Q: The target is a thiamine-binding protein from Nesterenkonia: MLVAFSVAPATADTPEGSVSAAVAEAVRIVRASGLPHETTSMFTTLEGEWDEVFEVIRRATDAVTAVSSRVSLVIKADIRPGFTHQLTEKVTRLEQQLNRE

The starting antibody Fv, numbered sequentially along each chain, is: VH: QVQLQESGPGLVAPSQSLSITCTVSGFSLTDYWVNWVRQPPGKGLEWLGMIWDTGKTNYNSALKSRLSISKDNSKSQVFLKMNSLHTDDTARYYCARDESFTLAYWGQGTTLTVSS VL: DIVLTQSPASLSASVGETVTITCRASGNIYGMVAWYQQKQGKSPQLLVYSMSKLADGVPSRFSGSGSGTQYSLKINSLQPEDFGSYYCQHENLFSSTFGGGTKLEIK

A model of the two together, with the target as the first chain:
């Protein structure tokens, strides 16, 4: 499945240095997870099985709840049974289309 | 308090199978992952595999054909099984609680000797 | 699969010296590294996790650092109780791996 998520502190009471460190920890959890991933300005996209993807999201969220009393978590999933390598395939198809003309 | 305790047969003949039990207390196996790690005499630590809170398993790729990890949540027990034992499998076997990709709590380990 | 190479394999130092142990990863591990101390006949004990965070009760003379594929454990003002073996570890969703270990002996 492909899942896009965003996690952010939803309170102003946490010190800015603690927030920056927590967000960096969440990013490291994603990057070191072993799942295919892609980060944009608004969302991080993961590809994997249901329990794999949600384990990464849970750990990334825990890093932020460790320093913030309130956290905003947004998740969007694109579930296509029987499909894998969708992150790489989508980029490859776009590049192929752009290169035809 | 978090505790893990390994128990096993101590001595096993080559080509036979190993079964080691990790009994845990102070936490639920539905909330944490458990890892198995071994250490041959005078050598380093070697990861064997893990079991997730959901029951999903992953194994050391070099050993996965011989390994099986399972658990019984109601008994607070995790099981390591290894087939086709060699003398090179002689080691101290540990279970450890995984938390955020980190092994903060370890059992004392149990020694397995594989000898005829 | 990530491979961790520790150096040195063994190290002798005097009480009060500062020592550094290195862990090199075969690919970027993004600071997701832990360090363990093991005294002879004992189970490993967590010292450092997430590259630089000290586990509870670990003295501040221990510190971890690094980036990319290169990571270090530093012990300032070495004490007699610090001798033993040290291991780095990396884990993801699918696997875990340890470095080969460093045996620290006090002169």
């Amino acid at each position: 499945m492909l899942v896009a998520f965003s996690v952010a502190p939803a309170t102003a009471d946490t010190p800015e240095g603690s927030v920056s460190a927590a967000v960096a920890e969440a990013v490291r959890i994603v990057r070191a997870s072993g799942l295919p991933h892609e980060t944009t300005s608004m969302f991080t996209t993961l590809e994997g099985e249901w329990d794999e993807v949600f384990e990464v999201i849970r750990r990334a969220t825990d890093a932020v709840t460790a320093v913030s009393s309130r956290v905003s978590l947004v998740i969007k999933a694109d579930i296509r049974p029987g499909f894998t390598h969708q992150l790489t395939e989508k980029v490859t198809r776009l590049e192929q289309q752009l290169n035809r003309e | 308090q978090v505790q893990l305790q390994e128990s096993g047969p101590g001595l096993v003949a080559p080509s036979q199978s190993l079964s080691i039990t990790c009994t845990v207390s102070g936490f639920s196996l539905t909330d944490y992952w458990v890892n198995w790690v071994r250490q041959p005499p005078g050598k380093g630590l070697e990861w064997l595999g893990m079991i997730w809170d959901t029951g999903k398993t992953n194994y050391n790729s070099a050993l996965k054909s011989r390994l099986s990890i399972s658990k019984d949540n109601s008994k607070s027990q995790v099981f390591l099984k290894m087939n086709s034992l060699h003398t090179d499998d002689t080691a101290r076997y540990y279970c450890a609680r995984d938390e955020s990709f980190t092994l903060a709590y370890w059992g004392q380990g149990t020694t397995l000797t594989v000898s005829s | 699969d990530i491979v961790l190479t520790q150096s040195p394999a063994s190290l002798s130092a005097s009480v009060g010296e500062t020592v550094t142990i290195t862990c090199r990863a075969s690919g970027n591990i993004y600071g997701m590294v832990a360090w363990y101390q093991q005294k002879q006949g004992k189970s490993p004990q967590l010292l450092v996790y997430s590259m630089s965070k000290l586990a509870d009760g670990v003295p501040s003379r221990f510190s971890g650092s690094g980036s990319g594929t290169q990571y270090s454990l530093k012990i300032n003002s070495l004490q007699p109780e610090d001798f033993g073996s040290y291991y780095c570890q990396h884990e993801n969703l699918f696997s875990s791996t340890f470095g080969g270990g460093t045996k620290l002996e006090i002169k």

A: Every structure here is a computed model, so the binding outcomes are predictions, not measurements.

Q: Any binding penalty from heavy K56L/S100T with light I29K/Y30E?

A: Yes, a large predicted penalty. Heavy K56 ordinarily forms salt bridges with target D51 and E52, and light Y30 rests against target R31 and A32. Losing these may matter, but the variant cannot be placed reliably.

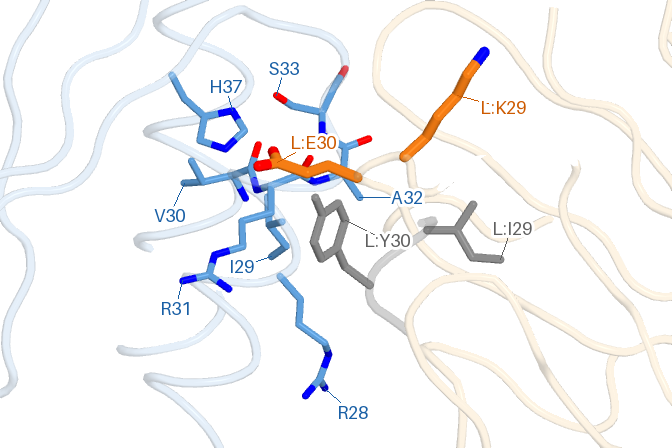
Light Y30E/I29K on the earlier pose near target R31 and A32, with old side chains gray, new ones orange and target residues blue. Throughout, dashed lines are the polar contacts of just the one model drawn; the discussion ignores those that don't recur across predictions.

Q: Is heavy S100T with light F94L favourable or unfavourable for binding?

A: Unfavourable, by prediction. Light L94 keeps target L35 and E52 but loses G34, while heavy 100 still only grazes target R59. Leucine probably covers the target loop less well than a ring.

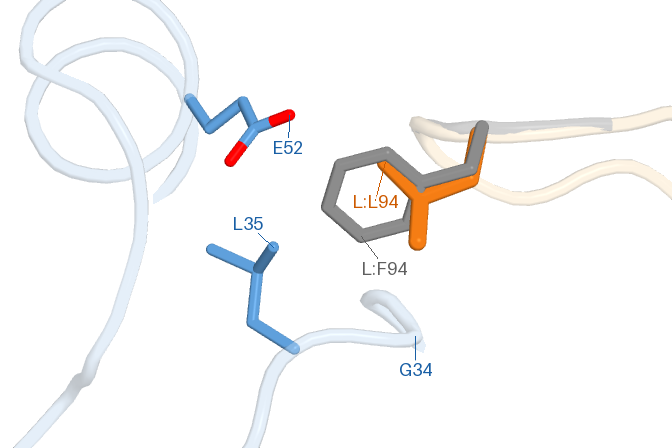
Light F94L beside target G34, L35 and E52, with the old binder laid onto the new pose.

Q: Does heavy D98E with light G31D compromise binding relative to the running best?

A: No, it's a predicted improvement, and both edits carry forward. Two glancing contacts become salt bridges: the longer heavy E98 reaches target R59, and light D31 offers target R28 a carboxylate that glycine lacks.

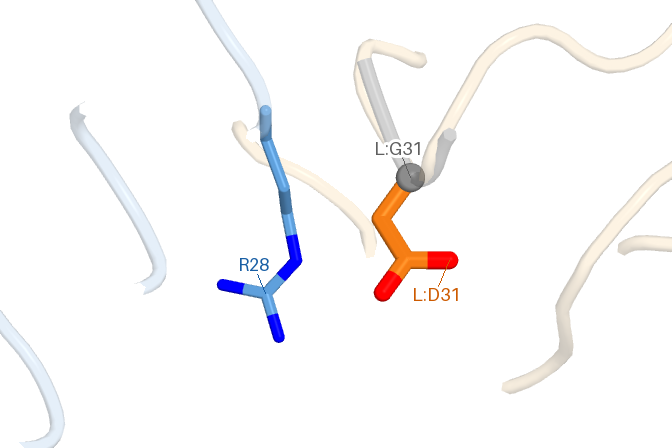
Light G31D beside target R28.

Q: Any penalty from heavy T54D with light D31E/S50T/F94L?

A: Yes, a large one is predicted, with no dependable pose. Heavy T54D puts an acid near target D51, possibly repelling it, and light F94L removes the ring covering target G34.

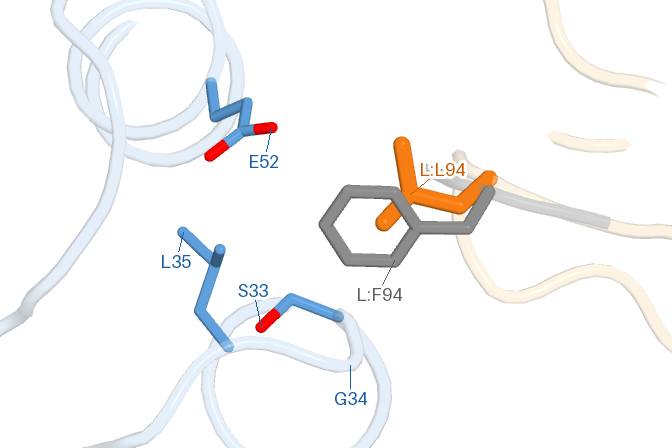
Light F94L on the earlier pose near target G34, L35 and E52.

Q: Is heavy K56Y with light S50N/N92Y/F94I favourable or unfavourable?

A: Strongly unfavourable in the model. The new contacts are uncertain, but heavy 56 loses the charge that pairs with target D51 and E52, while light 92 and 94 change shape against target S33 to L35.

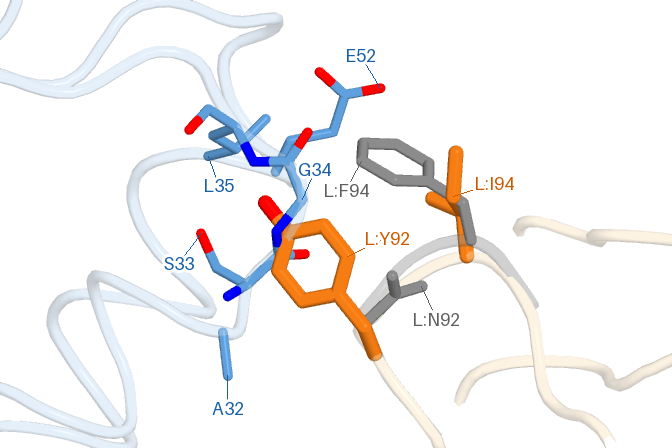
Light F94I/N92Y on the earlier pose near target S33, G34 and L35.

Q: Does heavy K56R/S100L/F101W compromise binding?

A: No, predicted binding improves, making this the running best. Heavy W101 keeps target R59 and adds I29, A32 and S33. Heavy R56 retains both salt bridges and also presses against target E52, while heavy L100 only skims target R59. Broader packing plausibly helps, though no edit is isolated.

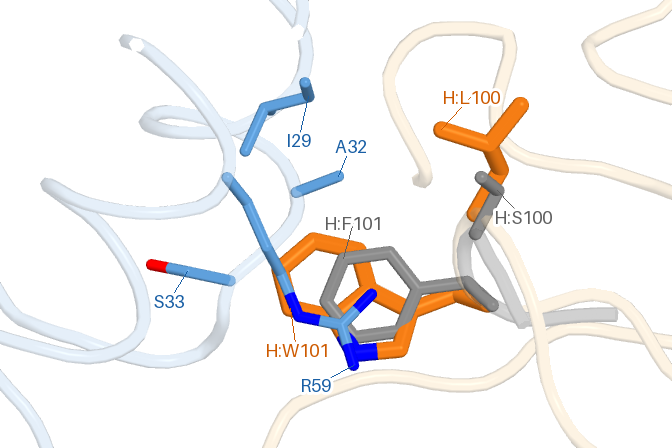
Heavy F101W/S100L beside target I29, A32, S33 and R59.

Q: Any penalty from heavy D53L with light N92L/L93V/F94Y?

A: Yes, a large computed penalty, and no trustworthy pose. Removing heavy D53's charge near target E55 might ease repulsion, but light L93 nestles among target S33, L35, E52, E55 and V56, where valine may be too short.

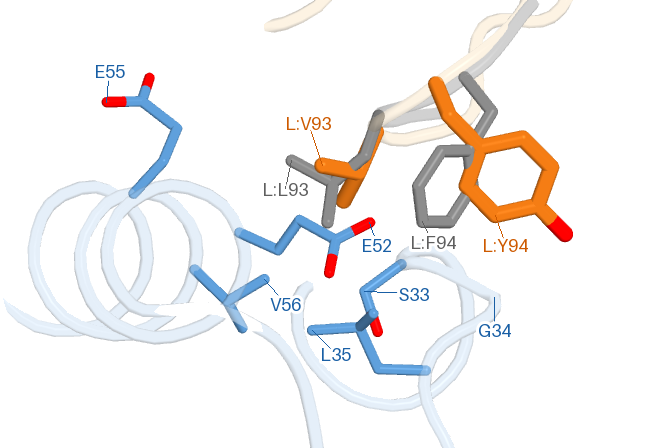
Light L93V/F94Y beside target L35, E52 and V56.

Q: Is heavy D53Y/L100E with light D31N/N92D favourable or unfavourable?

A: Unfavourable, as modelled. Heavy Y53 gains a hydrogen bond to target E55, but neutral light N31 loses the salt bridge to target R28. Another, from light K53 to target E25, also disappears. These losses may outweigh the gains.

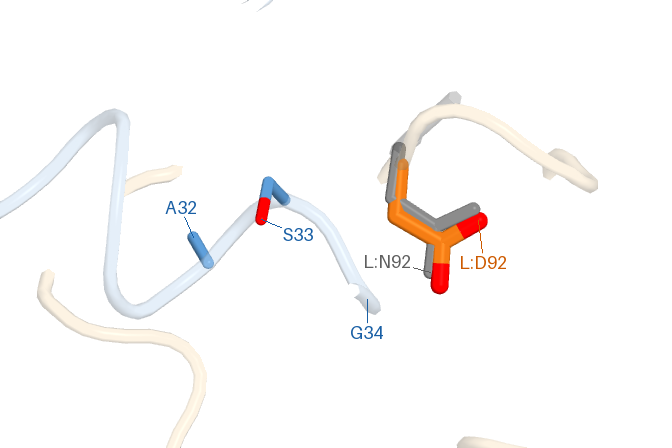
Light N92D beside target A32, S33 and G34.

Q: Does heavy W101D with light L93N compromise binding?

A: Yes, severely, by prediction. No reliable pose emerges, but small polar side chains probably cannot replace heavy W101 against target I29 and A32, or light L93 against target L35 and V56.

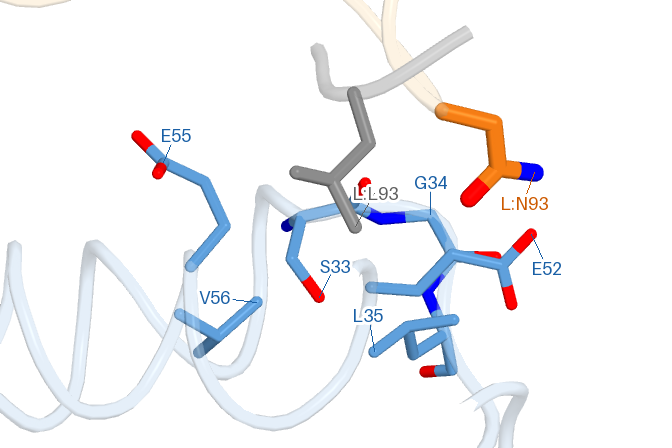
Light L93N on the earlier pose near target L35, E52 and V56.

Q: Any penalty from light L93E/F94L?

A: Yes, a large one is expected. The placement is unresolved, but light E93 would bring negative charge into a hydrophobic patch bordered by target E52 and E55. Light 94 also loses its ring.

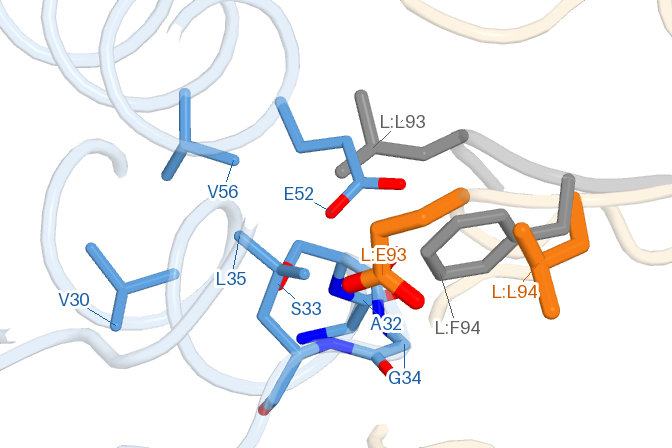
Light L93E/F94L on the earlier pose near target L35, E52 and V56.

Q: Is heavy R56N/W101D with light I29Y/L93P favourable or unfavourable?

A: Strongly unfavourable in prediction, without a credible pose. Heavy 56 loses its charge and heavy 101 its ring. Proline also lacks an amide hydrogen and constrains the loop, possibly disrupting light 93's backbone hydrogen bond with target S33.

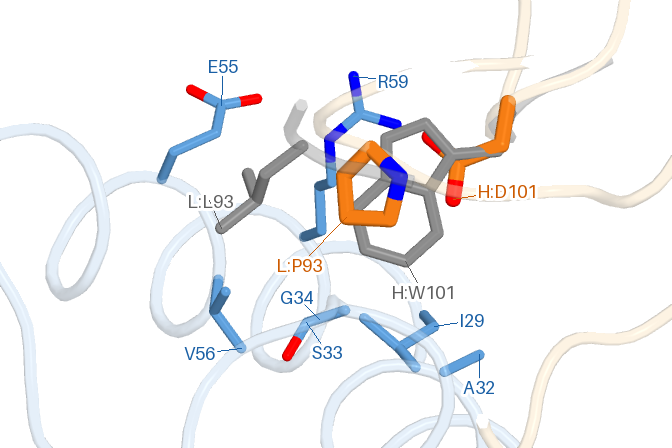
Light L93P and heavy W101D on the earlier pose near target I29, S33, V56 and R59.

Q: Does heavy R56M with light L93P/F94W compromise binding?

A: Yes, predicted binding falls sharply. Methionine cannot form salt bridges with target D51 and E52, and the light edits may distort the loop facing target L35. Without a settled pose, the cause stays uncertain.

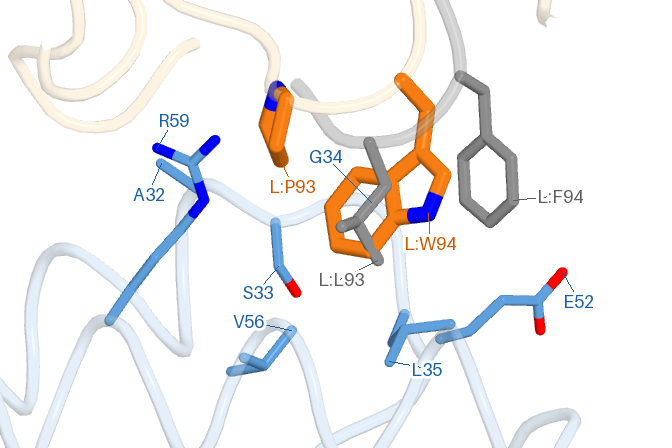
Light L93P/F94W on the earlier pose near target S33, L35 and E52.

Q: Any penalty from light Y30F/L93I/F94I?

A: Yes, a large modelled penalty. Light F30 and I93 preserve their predecessors' contacts, but light I94 keeps only target G34, losing L35 and E52. Heavy R56 also trades its salt bridge with target D51 for one with E49. The contacts cast suspicion on light F94I without isolating it.

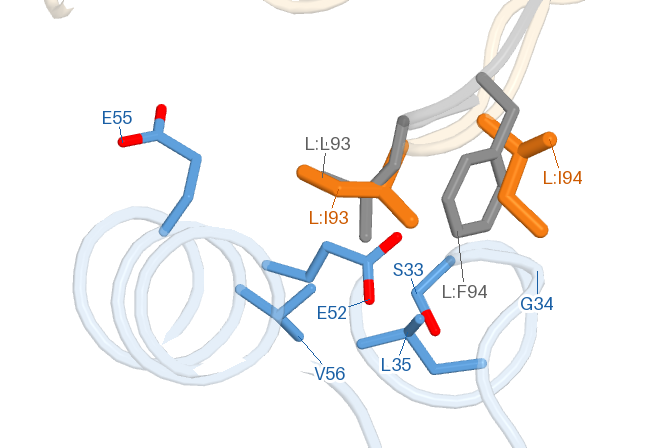
Light L93I/F94I beside target G34, L35, E52 and V56.

Q: Is heavy R56K/E99D/W101F with light D31E favourable or unfavourable?

A: Unfavourable, as computed. Heavy F101 retreats to target R59 alone, and heavy K56 keeps its salt bridges but loses the extra packing against target E52. Light E31 still pairs with target R28, and heavy 99 has no lasting contact either way, so reduced packing is the likelier cause.

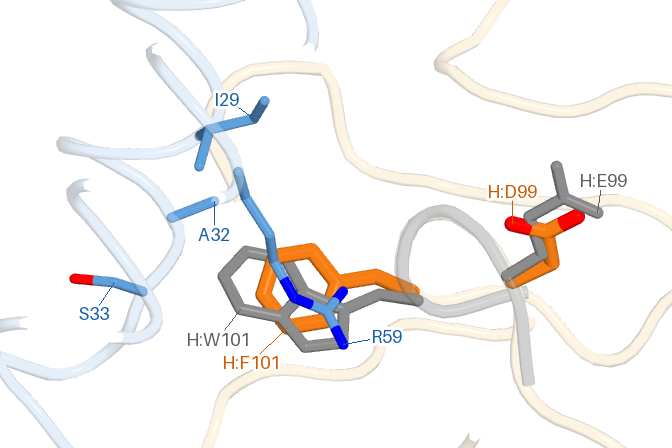
Heavy W101F/E99D with target I29, A32, S33 and R59.

Q: Does heavy W101Q with light M32Q/F94K compromise binding?

A: Yes, it compromises predicted binding. Light Q32 gains a hydrogen bond to target R28, and light K94 a salt bridge to target E52. However, packing against target I29, G34 and L35 goes, as does light D31's salt bridge. The new polar contacts apparently cannot compensate.

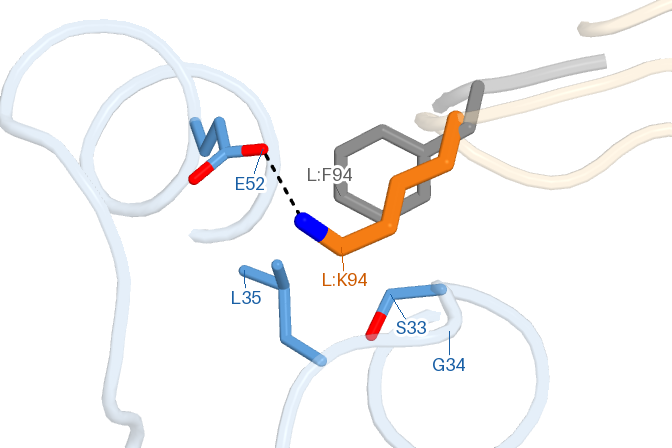
Light F94K beside target G34, L35 and E52.

Q: Any penalty from heavy R56G with light N92Y?

A: Yes, a large predicted one, with the pose left in doubt. Glycine offers target D51 and E52 no side chain, and tyrosine may crowd target S33, where light N92 fits.

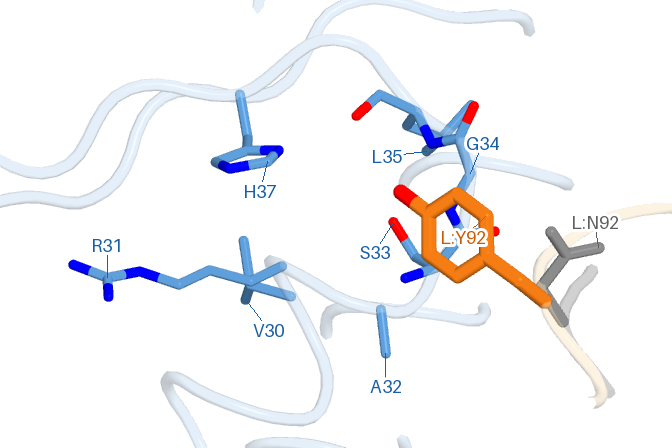
Light N92Y on the earlier pose near target A32, S33 and G34.

Q: Is light M51A/H90F/E91M/L93I favourable or unfavourable?

A: Favourable, by prediction, and the edits are kept. Light F90 settles against target A32, which histidine only brushes. Light I93 holds target L35, E52 and V56 but gives up E55 and S33, including the backbone hydrogen bond. Unedited light N92 now hydrogen-bonds to the backbone of target A32 and S33, suggesting a better-seated loop despite some packing lost elsewhere. Light A51 and M91 make no steady contact.

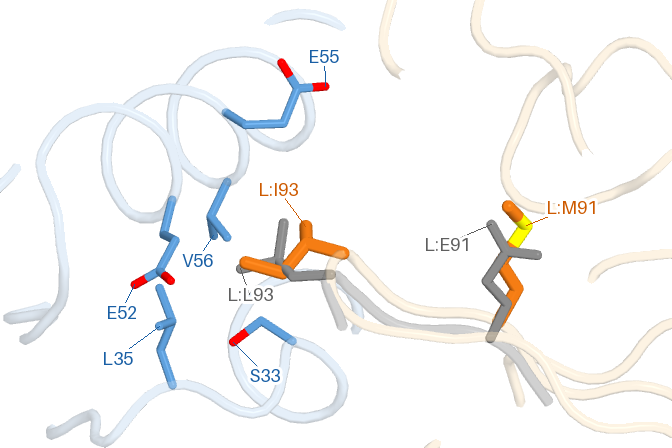
Light L93I/E91M with target S33, L35, E52 and V56.

Q: Which design is best overall?

A: The one carrying heavy K56R/D98E/S100L/F101W and light G31D/M51A/H90F/E91M/L93I, predicted to bind far better than the start: VH: QVQLQESGPGLVAPSQSLSITCTVSGFSLTDYWVNWVRQPPGKGLEWLGMIWDTGRTNYNSALKSRLSISKDNSKSQVFLKMNSLHTDDTARYYCAREELWTLAYWGQGTTLTVSS VL: DIVLTQSPASLSASVGETVTITCRASGNIYDMVAWYQQKQGKSPQLLVYSASKLADGVPSRFSGSGSGTQYSLKINSLQPEDFGSYYCQFMNIFSSTFGGGTKLEIK

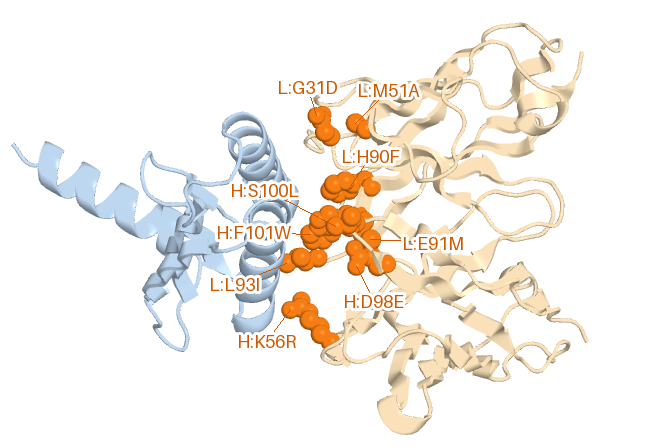
The final complex, with the target pale blue, the binder pale orange and side chains that differ from the start as orange spheres.

Q: What does this target want from a binder?

A: The predictions favour hydrophobic packing flanked by complementary charges. That means tryptophan at heavy 101 against target I29 and R59, leucine or isoleucine at light 93 against target L35 and V56, and phenylalanine at light 94 over target G34 and L35. Light Y30 and F90 cover target A32, while light N92 bonds to the nearby backbone. Around these, the models favour a positive residue at heavy 56, arginine in the best design, for target D51 and E52, and acids at heavy 98 and light 31 for target R59 and R28 respectively.

Because edits come in groups, individual preferences remain inferences. Still, the predictions disfavour neutralising heavy 56, shrinking heavy 101, putting polar residues or proline at light 93, and replacing light F94, even in exchange for a salt bridge.